A loop tyrosine is the landmark of this site, with binder side chains gathered around its ring and a tryptophan two residues along. It belongs to the target, an exo-beta-D-glucosaminidase Ig-fold domain-containing protein from Actinoplanes consettensis, possibly represented here by a single domain. All structures and outcomes below were computed from models of the interface, not measured.

Target: MPRTRLTVSFDASSVATVTNRGSVVAPLVRLALRDGKGNRVLPATYDDNYFWLLPDESRKVAFTWPKRLGRPRGLTVTAEAYNS

Starting minibinder, 93 residues: GRKYVDFFPEEFSFPNLSPVSFEPYANEPEVIALKRVLLKMQAAMNLKSRKEARKELDKISKERKKILERAMKKYGLSADQLIAIALKLLAAQ

Predicted starting complex, target first:
């Protein structure tokens, strides 16, 4: 299966935007919310995961985590697809 | 709407699927349905137009979300584990 490339942005409103930058489909796009050390933020809740992105498509996914954590420094979202 | 929840610290990637065994779940209705959904999504890539493929993927996406939510609650598994089970089951055919 040909490989693709994803890009991800994550903003102050806690919405990630993932985009398929390749010329082939991105199957089973998996997102994960991570802290500044790269560890997953647990527990975390997502609007969607394991979706498919056609070439040049984007998807917005909202994340939530326990309010007692505040907003940890260095929050990021990682994305991978079956073929990325 | 339907929600995905991360609560396992174990890392998952497509080269290194979750170590969860698929065999105990191979005949479970939700797992069979999830496998079918993955096959439908793969088949949608054979449609001749981008517009047709997106329309079909949107229909299947509702089914995927419902099945995953139900299976996570029923089996106490994460979405990562369930996708790994379905992929392993497909590979075993």
């Amino acid at each position: 299966m040909p490989r693709t490339r994803l890009t991800v942005s994550f903003d102050a409103s806690s919405v990630a935007t993932v985009t398929n930058r390749g010329s082939v489909v991105a199957p089973l796009v998996r997102l994960a919310l991570r802290d500044g050390k790269g560890n997953r933020v647990l527990p975390a809740t997502y609007d969607d995961n394991y979706f498919w992105l056609l070439p040049d498509e984007s998807r917005k996914v909202a994340f939530t985590w326990p309010k007692r954590l505040g907003r940890p420094r260095g929050l990021t979202v990682t994305a991978e697809a079956y073929n990325s | 709407g339907r929600k995905y929840v991360d609560f396992f610290p174990e890392e998952f990637s497509f080269p290194n699927l979750s170590p969860v065994s698929f065999e105990p779940y191979a005949n479970e209705p939700e797992v069979i349905a999830l496998k079918r959904v993955l096959l439908k999504m793969q088949a949608a890539m054979n449609l001749k137009s981008r517009k047709e493929a997106r329309k079909e993927l949107d229909k299947i996406s509702k089914e995927r979300k419902k099945i995953l939510e139900r299976a996570m609650k029923k089996y106490g598994l994460s979405a990562d584990q369930l996708i790994a089970i379905a992929l392993k089951l497909l590979a075993a055919q």

That tyrosine, target Y50, met binder F12, F14, R64, A79, D80 and I83. The binder's first strand paired with target A44 and Y46, while its first two helices covered target W52 and L54. Each round mutated the reference, meaning the best binder so far. Mutated residues are always the binder's, and their contact partners are the target's.

Round 1 combined F14L, R50M and R64Q. F14 lay among target L28, R30, Y50, E80, A81 and Y82, R50 touched L54 and P55, and R64 formed a salt bridge with D48. Predicted binding was reduced. Leucine retained only L28 and a backbone hydrogen bond to E80, methionine lost a hydrogen bond to P55, and glutamine lost the salt bridge. Any of these losses could have mattered.

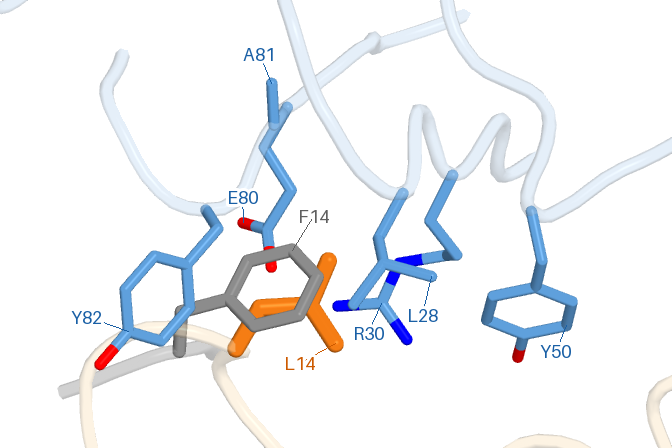
F14L among target L28, R30, Y50, E80, A81 and Y82, with the old side chain gray, the new one orange and the target blue. These views use one predicted model apiece and draw its polar contacts as dashes; the description keeps to bonds found in a majority of the models.

Round 2 made L38I and Q42S in the first helix, where both residues grazed target W52 and L38 also grazed L28. The pair was predicted to stabilize the complex and entered the reference. Both new side chains stayed peripheral, so their own contacts don't explain the gain, although binder P9 and E11 picked up interactions with target R40.

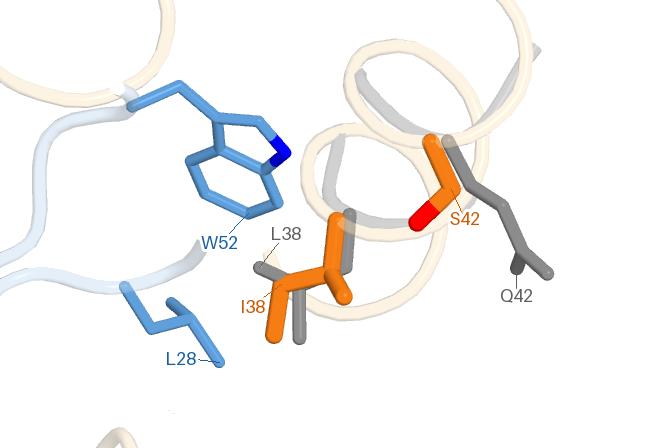
L38I and Q42S beside target L28 and W52.

Round 3 tried Y4D and I83F. Y4 ran along target Y46 through N49, and I83 rested against Y50. This was a poorer predicted binder. F83 added contact with L28, but D4 had no lasting partner and the strand pairing disappeared. A negative charge may have been unwelcome near target D47 and D48.

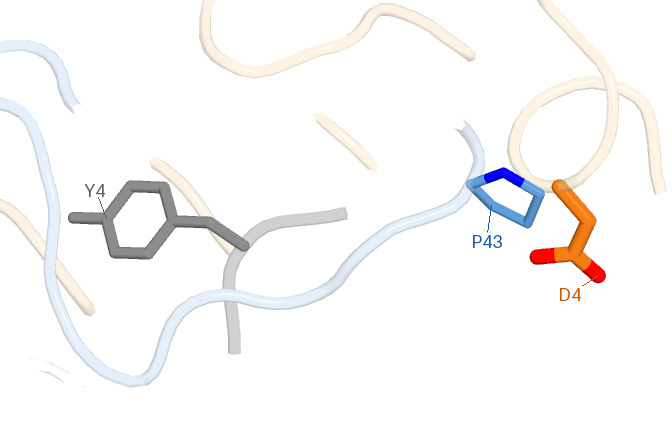
Y4D with target P43, the old binder superimposed on the new pose.

In round 4 came F7L and L87K. F7 only brushed target L42, whereas L87 sat against L28 and Y82. Predicted binding fell sharply. L7 remained marginal and K87 hardly reached L28, plausibly because a charged side chain suited that hydrophobic patch poorly.

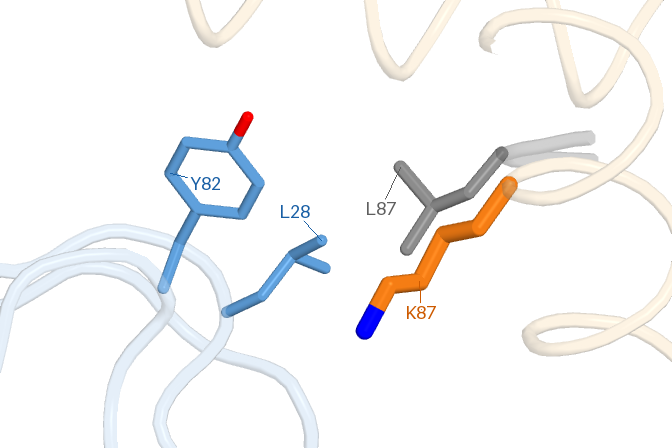
L87K near target L28 and Y82.

Round 5 introduced D6L, F12V and F14L. D6 formed a salt bridge with target R40 and paired with the A44 backbone, F12 touched R30 and Y50, and F14 occupied the pocket by Y82. The set was expected to reduce affinity greatly. The binder shifted, and all three positions largely disengaged. Losing a charge pair and two rings together probably removed too much support.

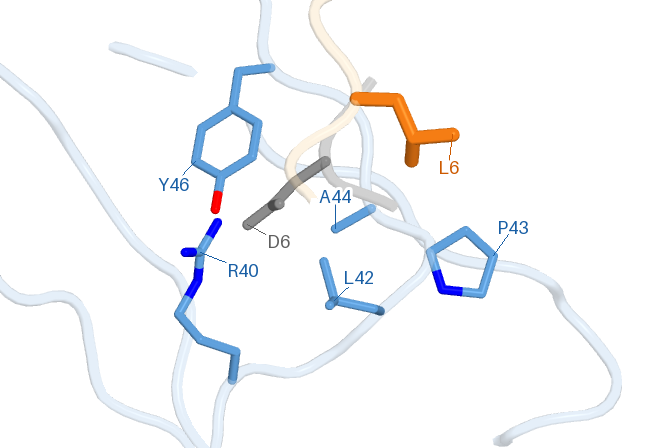
D6L with target R40, L42, P43, A44 and Y46.

Round 6 used E11Q, M45L and L57A. E11 paired with target R34 and R40, while M45 and L57 covered W52 and L54. These mutations were predicted to destabilize the complex strongly. Q11 lost the salt bridges, L45 lay against target M1 and V25, and A57 kept only W52. Both the missing charge and the thinner hydrophobic cover may have contributed.

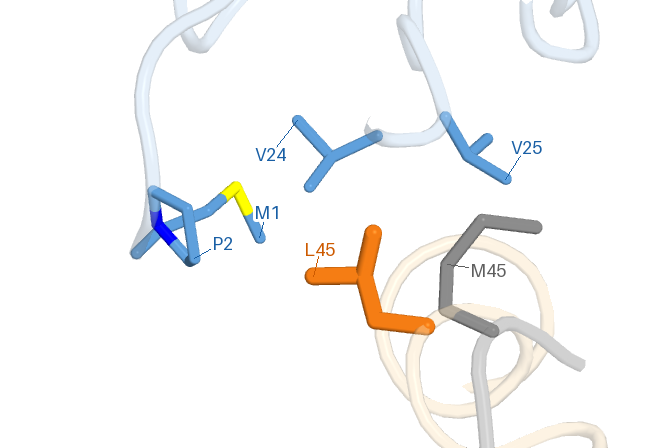
M45L with target M1, P2, V24 and V25, the old binder overlaid on the new pose.

Round 7 paired F14M, in the pocket, with R54E. R54 hydrogen-bonded to the target W52 backbone and formed a salt bridge with E57. The result was a far poorer predicted binder. M14 made no steady contact, and E54 merely leaned on target L54. An emptied pocket and a charge reversal near E57 were both plausible causes.

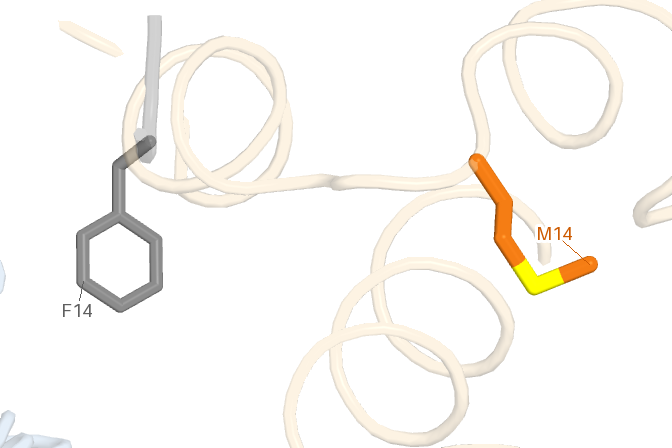
F14M with the old binder overlaid on the new pose and no target residue near enough to draw.

Round 8 tested F14H with R50Y, replacing the pocket phenylalanine and the arginine that bonded to the target P55 backbone. Predicted binding was greatly reduced. The new tyrosine touched L54 and P55 without that bond, and H14 found no stable partner. Histidine's smaller, more polar ring may have been a poor substitute.

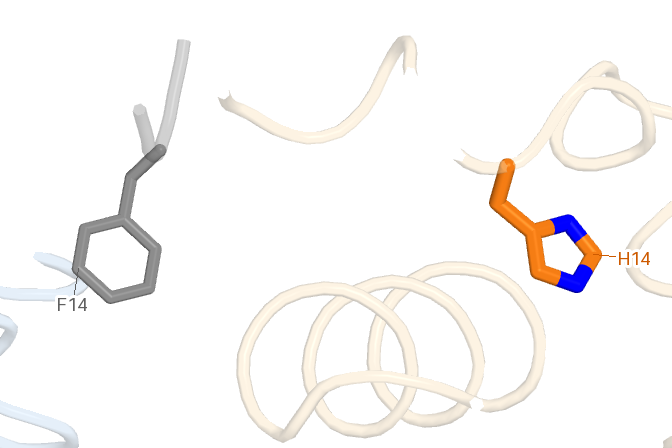
F14H, the old binder superimposed on the new pose, with no target residue within drawing range.

Round 9 brought K3Y and L87Y. K3 touched target T45 and formed a salt bridge with D47, while L87 met L28 and Y82. Expected affinity dropped steeply. Both tyrosines kept those neighbors, but the salt bridge vanished and binder F14 lost contact with target Y50. Extra bulk may have disturbed the surrounding fit.

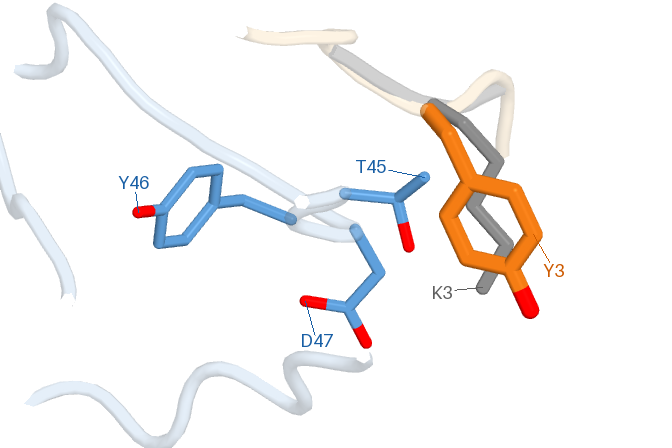
K3Y alongside target T45, Y46 and D47.

Round 10 made Y4G and F14L, exchanging the ring along target Y46 through N49 and the ring in the pocket. This was predicted to destabilize the complex. Both positions kept their backbone hydrogen bonds, but of their packing only leucine's contact with L28 survived. Backbone bonding alone apparently could not make up for the rings.

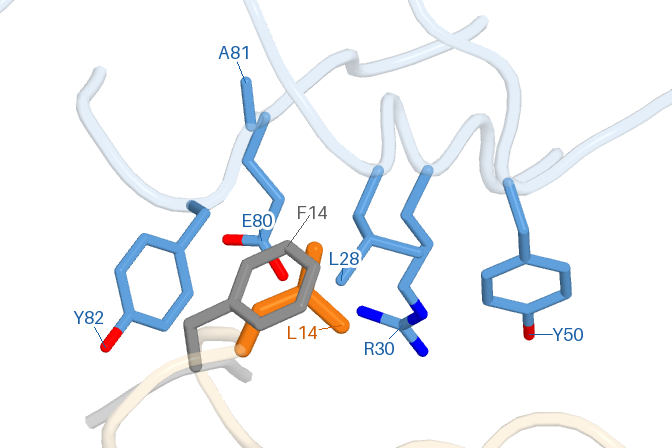
F14L surrounded by target L28, R30, Y50, E80, A81 and Y82.

Round 11 combined F14Y, S61Q and A79L. F14 held the pocket, S61 had no regular partner, and A79 touched target Y50. Predicted binding improved, and all three were carried forward. Y14 added a hydrogen bond to the L28 backbone, Q61 bonded to D48 and touched F51, and L79 spanned Y46 and Y50. Each longer side chain reached something new, so none can take sole credit.

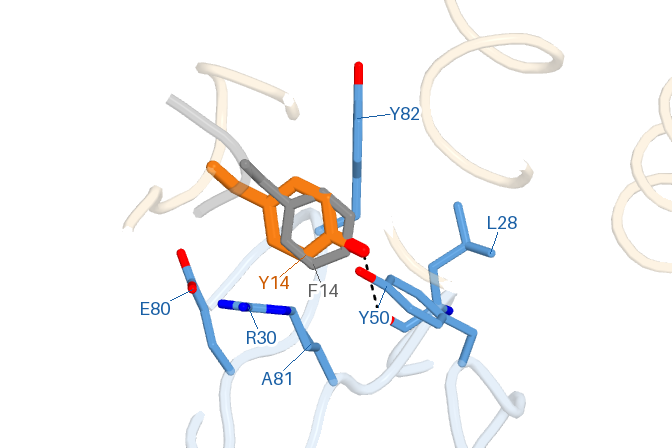
F14Y among target L28, R30, Y50, E80, A81 and Y82.

Round 12 tried E11Q, L57T and D80Y. E11 paired with target R34, L57 touched W52, and D80 bridged to R30 and R40 while hydrogen-bonding to Y50. The combination was expected to reduce affinity substantially. Y80 still lay against Y50, but those polar interactions were gone and T57 only skimmed L54. Removing two acids from an arginine-rich surface was probably costly.

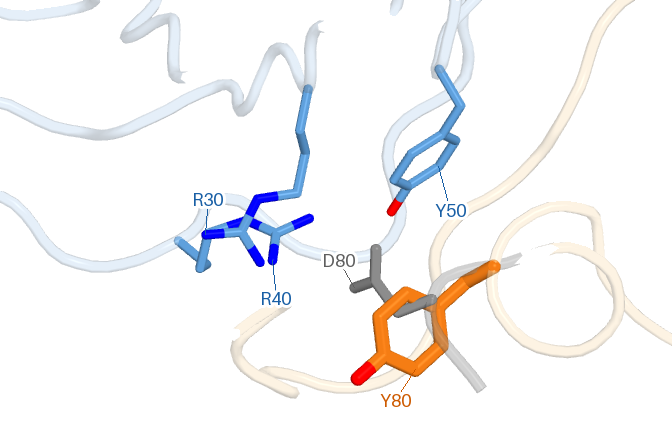
D80Y facing target R30, R40 and Y50.

Round 13 made D6E and M41Q. D6 engaged target R40, L42, A44 and Y46, and M41 rested on W52. This gave a better predicted binder, which became the reference. E6 preserved the salt bridge and strand pairing while adding a hydrogen bond to Y46, and Q41 stayed against W52 and hydrogen-bonded to it. The benefit may have come from adding polar bonds while retaining packing.

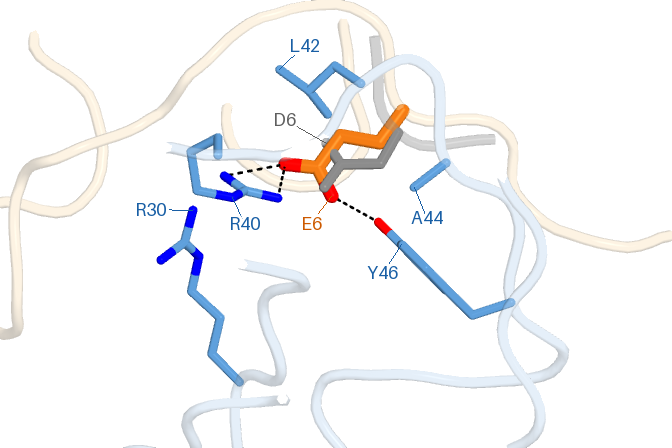
D6E with target R30, R40, L42, A44 and Y46.

Round 14 introduced E10W, Y14K and R54F. E10 grazed target R30 and R40, Y14 occupied the pocket, and R54 engaged W52 and E57. Predicted binding was much reduced. W10 reached R30 and Y50, but K14 disengaged and F54 touched only L54. The tryptophan's new contacts seemingly could not offset those losses.

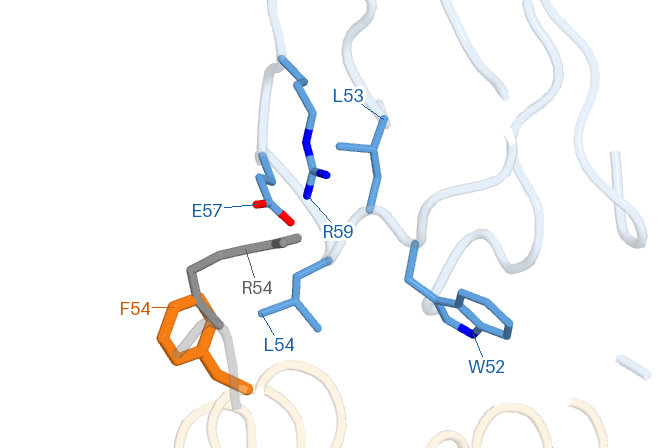
R54F near target W52, L53, L54, E57 and R59.

Round 15 tested M45A and R54K. M45 touched target V25 and L54, and R54 again engaged W52 and E57. Predicted binding was essentially unchanged, so the reference stayed. A45 contacted V25 and W52, while K54 lost the W52 backbone bond but kept the E57 salt bridge. Retaining the positive charge may have been enough.

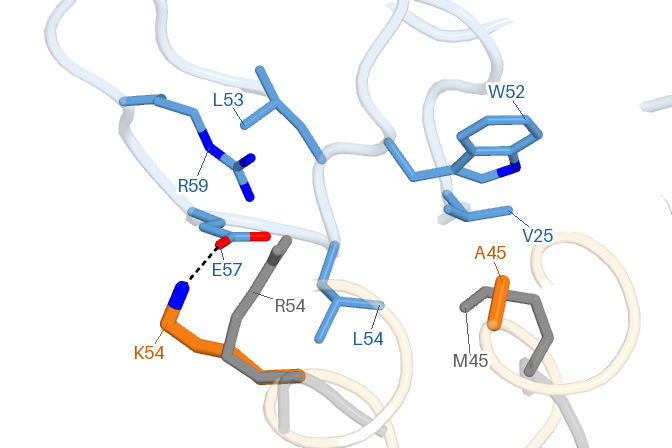
R54K and M45A with target V25, W52, L53, L54, E57 and R59.

Round 16 paired F8W with R50E. F8 brushed target R40 and L42, while R50 lay against L54 and bonded to the P55 backbone. The pair was predicted to destabilize the complex markedly. W8 stayed peripheral and E50 scarcely reached either former partner. Glutamate cannot donate arginine's hydrogen bond, and nearby target D56 and E57 may have repelled it.

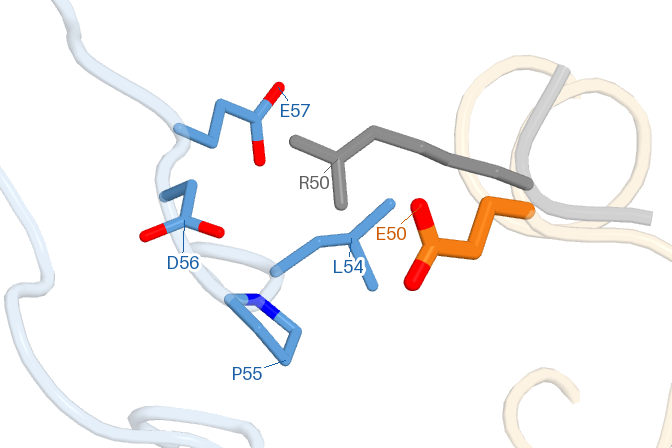
R50E beside target L54, P55, D56 and E57.

Round 17 used Y4L, F8I and S42L. Y4 lay along target Y46, D47 and D48, F8 skimmed R40 and L42, and S42 touched W52. Expected affinity declined. L4 kept the strand pairing but lost D47, while the other two positions changed little. The missing ring was a possible cause, though the contacts offer only a thin explanation.

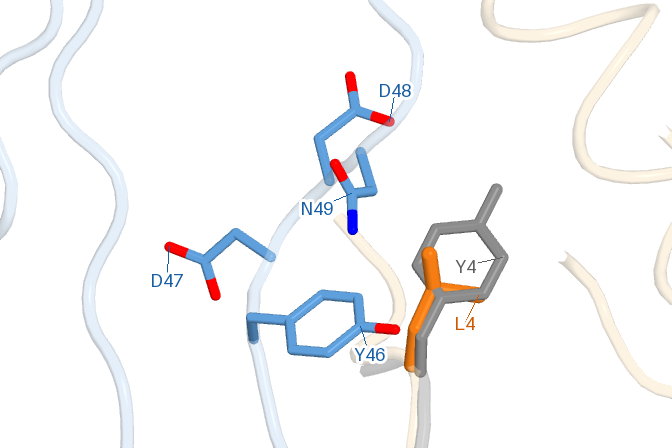
Y4L along target Y46, D47, D48 and N49.

The best design overall came from round 13. It carried D6E, F14Y, L38I, M41Q, Q42S, S61Q and A79L, and was a far better predicted binder than the start, with a confidently modelled interface.

Final sequence: GRKYVEFFPEEFSYPNLSPVSFEPYANEPEVIALKRVILKQSAAMNLKSRKEARKELDKIQKERKKILERAMKKYGLSLDQLIAIALKLLAAQ

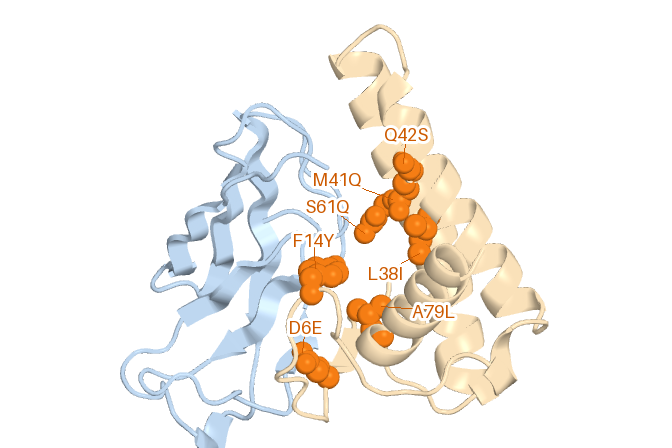
The whole final complex, with the target pale blue, the binder pale orange and side chains that differ from the start as orange spheres.

For this target, the predictions favored a binder strand paired with target A44 and Y46, carrying tyrosine at position 4 and an acid at 6 to meet target R40. They favored phenylalanine or tyrosine at binder 14, acids at 11 and 80 facing the target's arginines, and leucine at 79 and 87. Around target W52 and L54, the preferred binder had glutamine at 41, leucine at 57, arginine at 50 and a positive charge at 54, with glutamine at 61 reaching target D48.

Every round changed several residues, so these preferences remain inferences. The models argued against giving up the six-membered rings at binder 4 and 14, removing complementary charges, putting acids at 4, 50 or 54, and placing lysine or tyrosine at 87. They generally favored modest substitutions that kept the main anchors and reached an additional neighbor.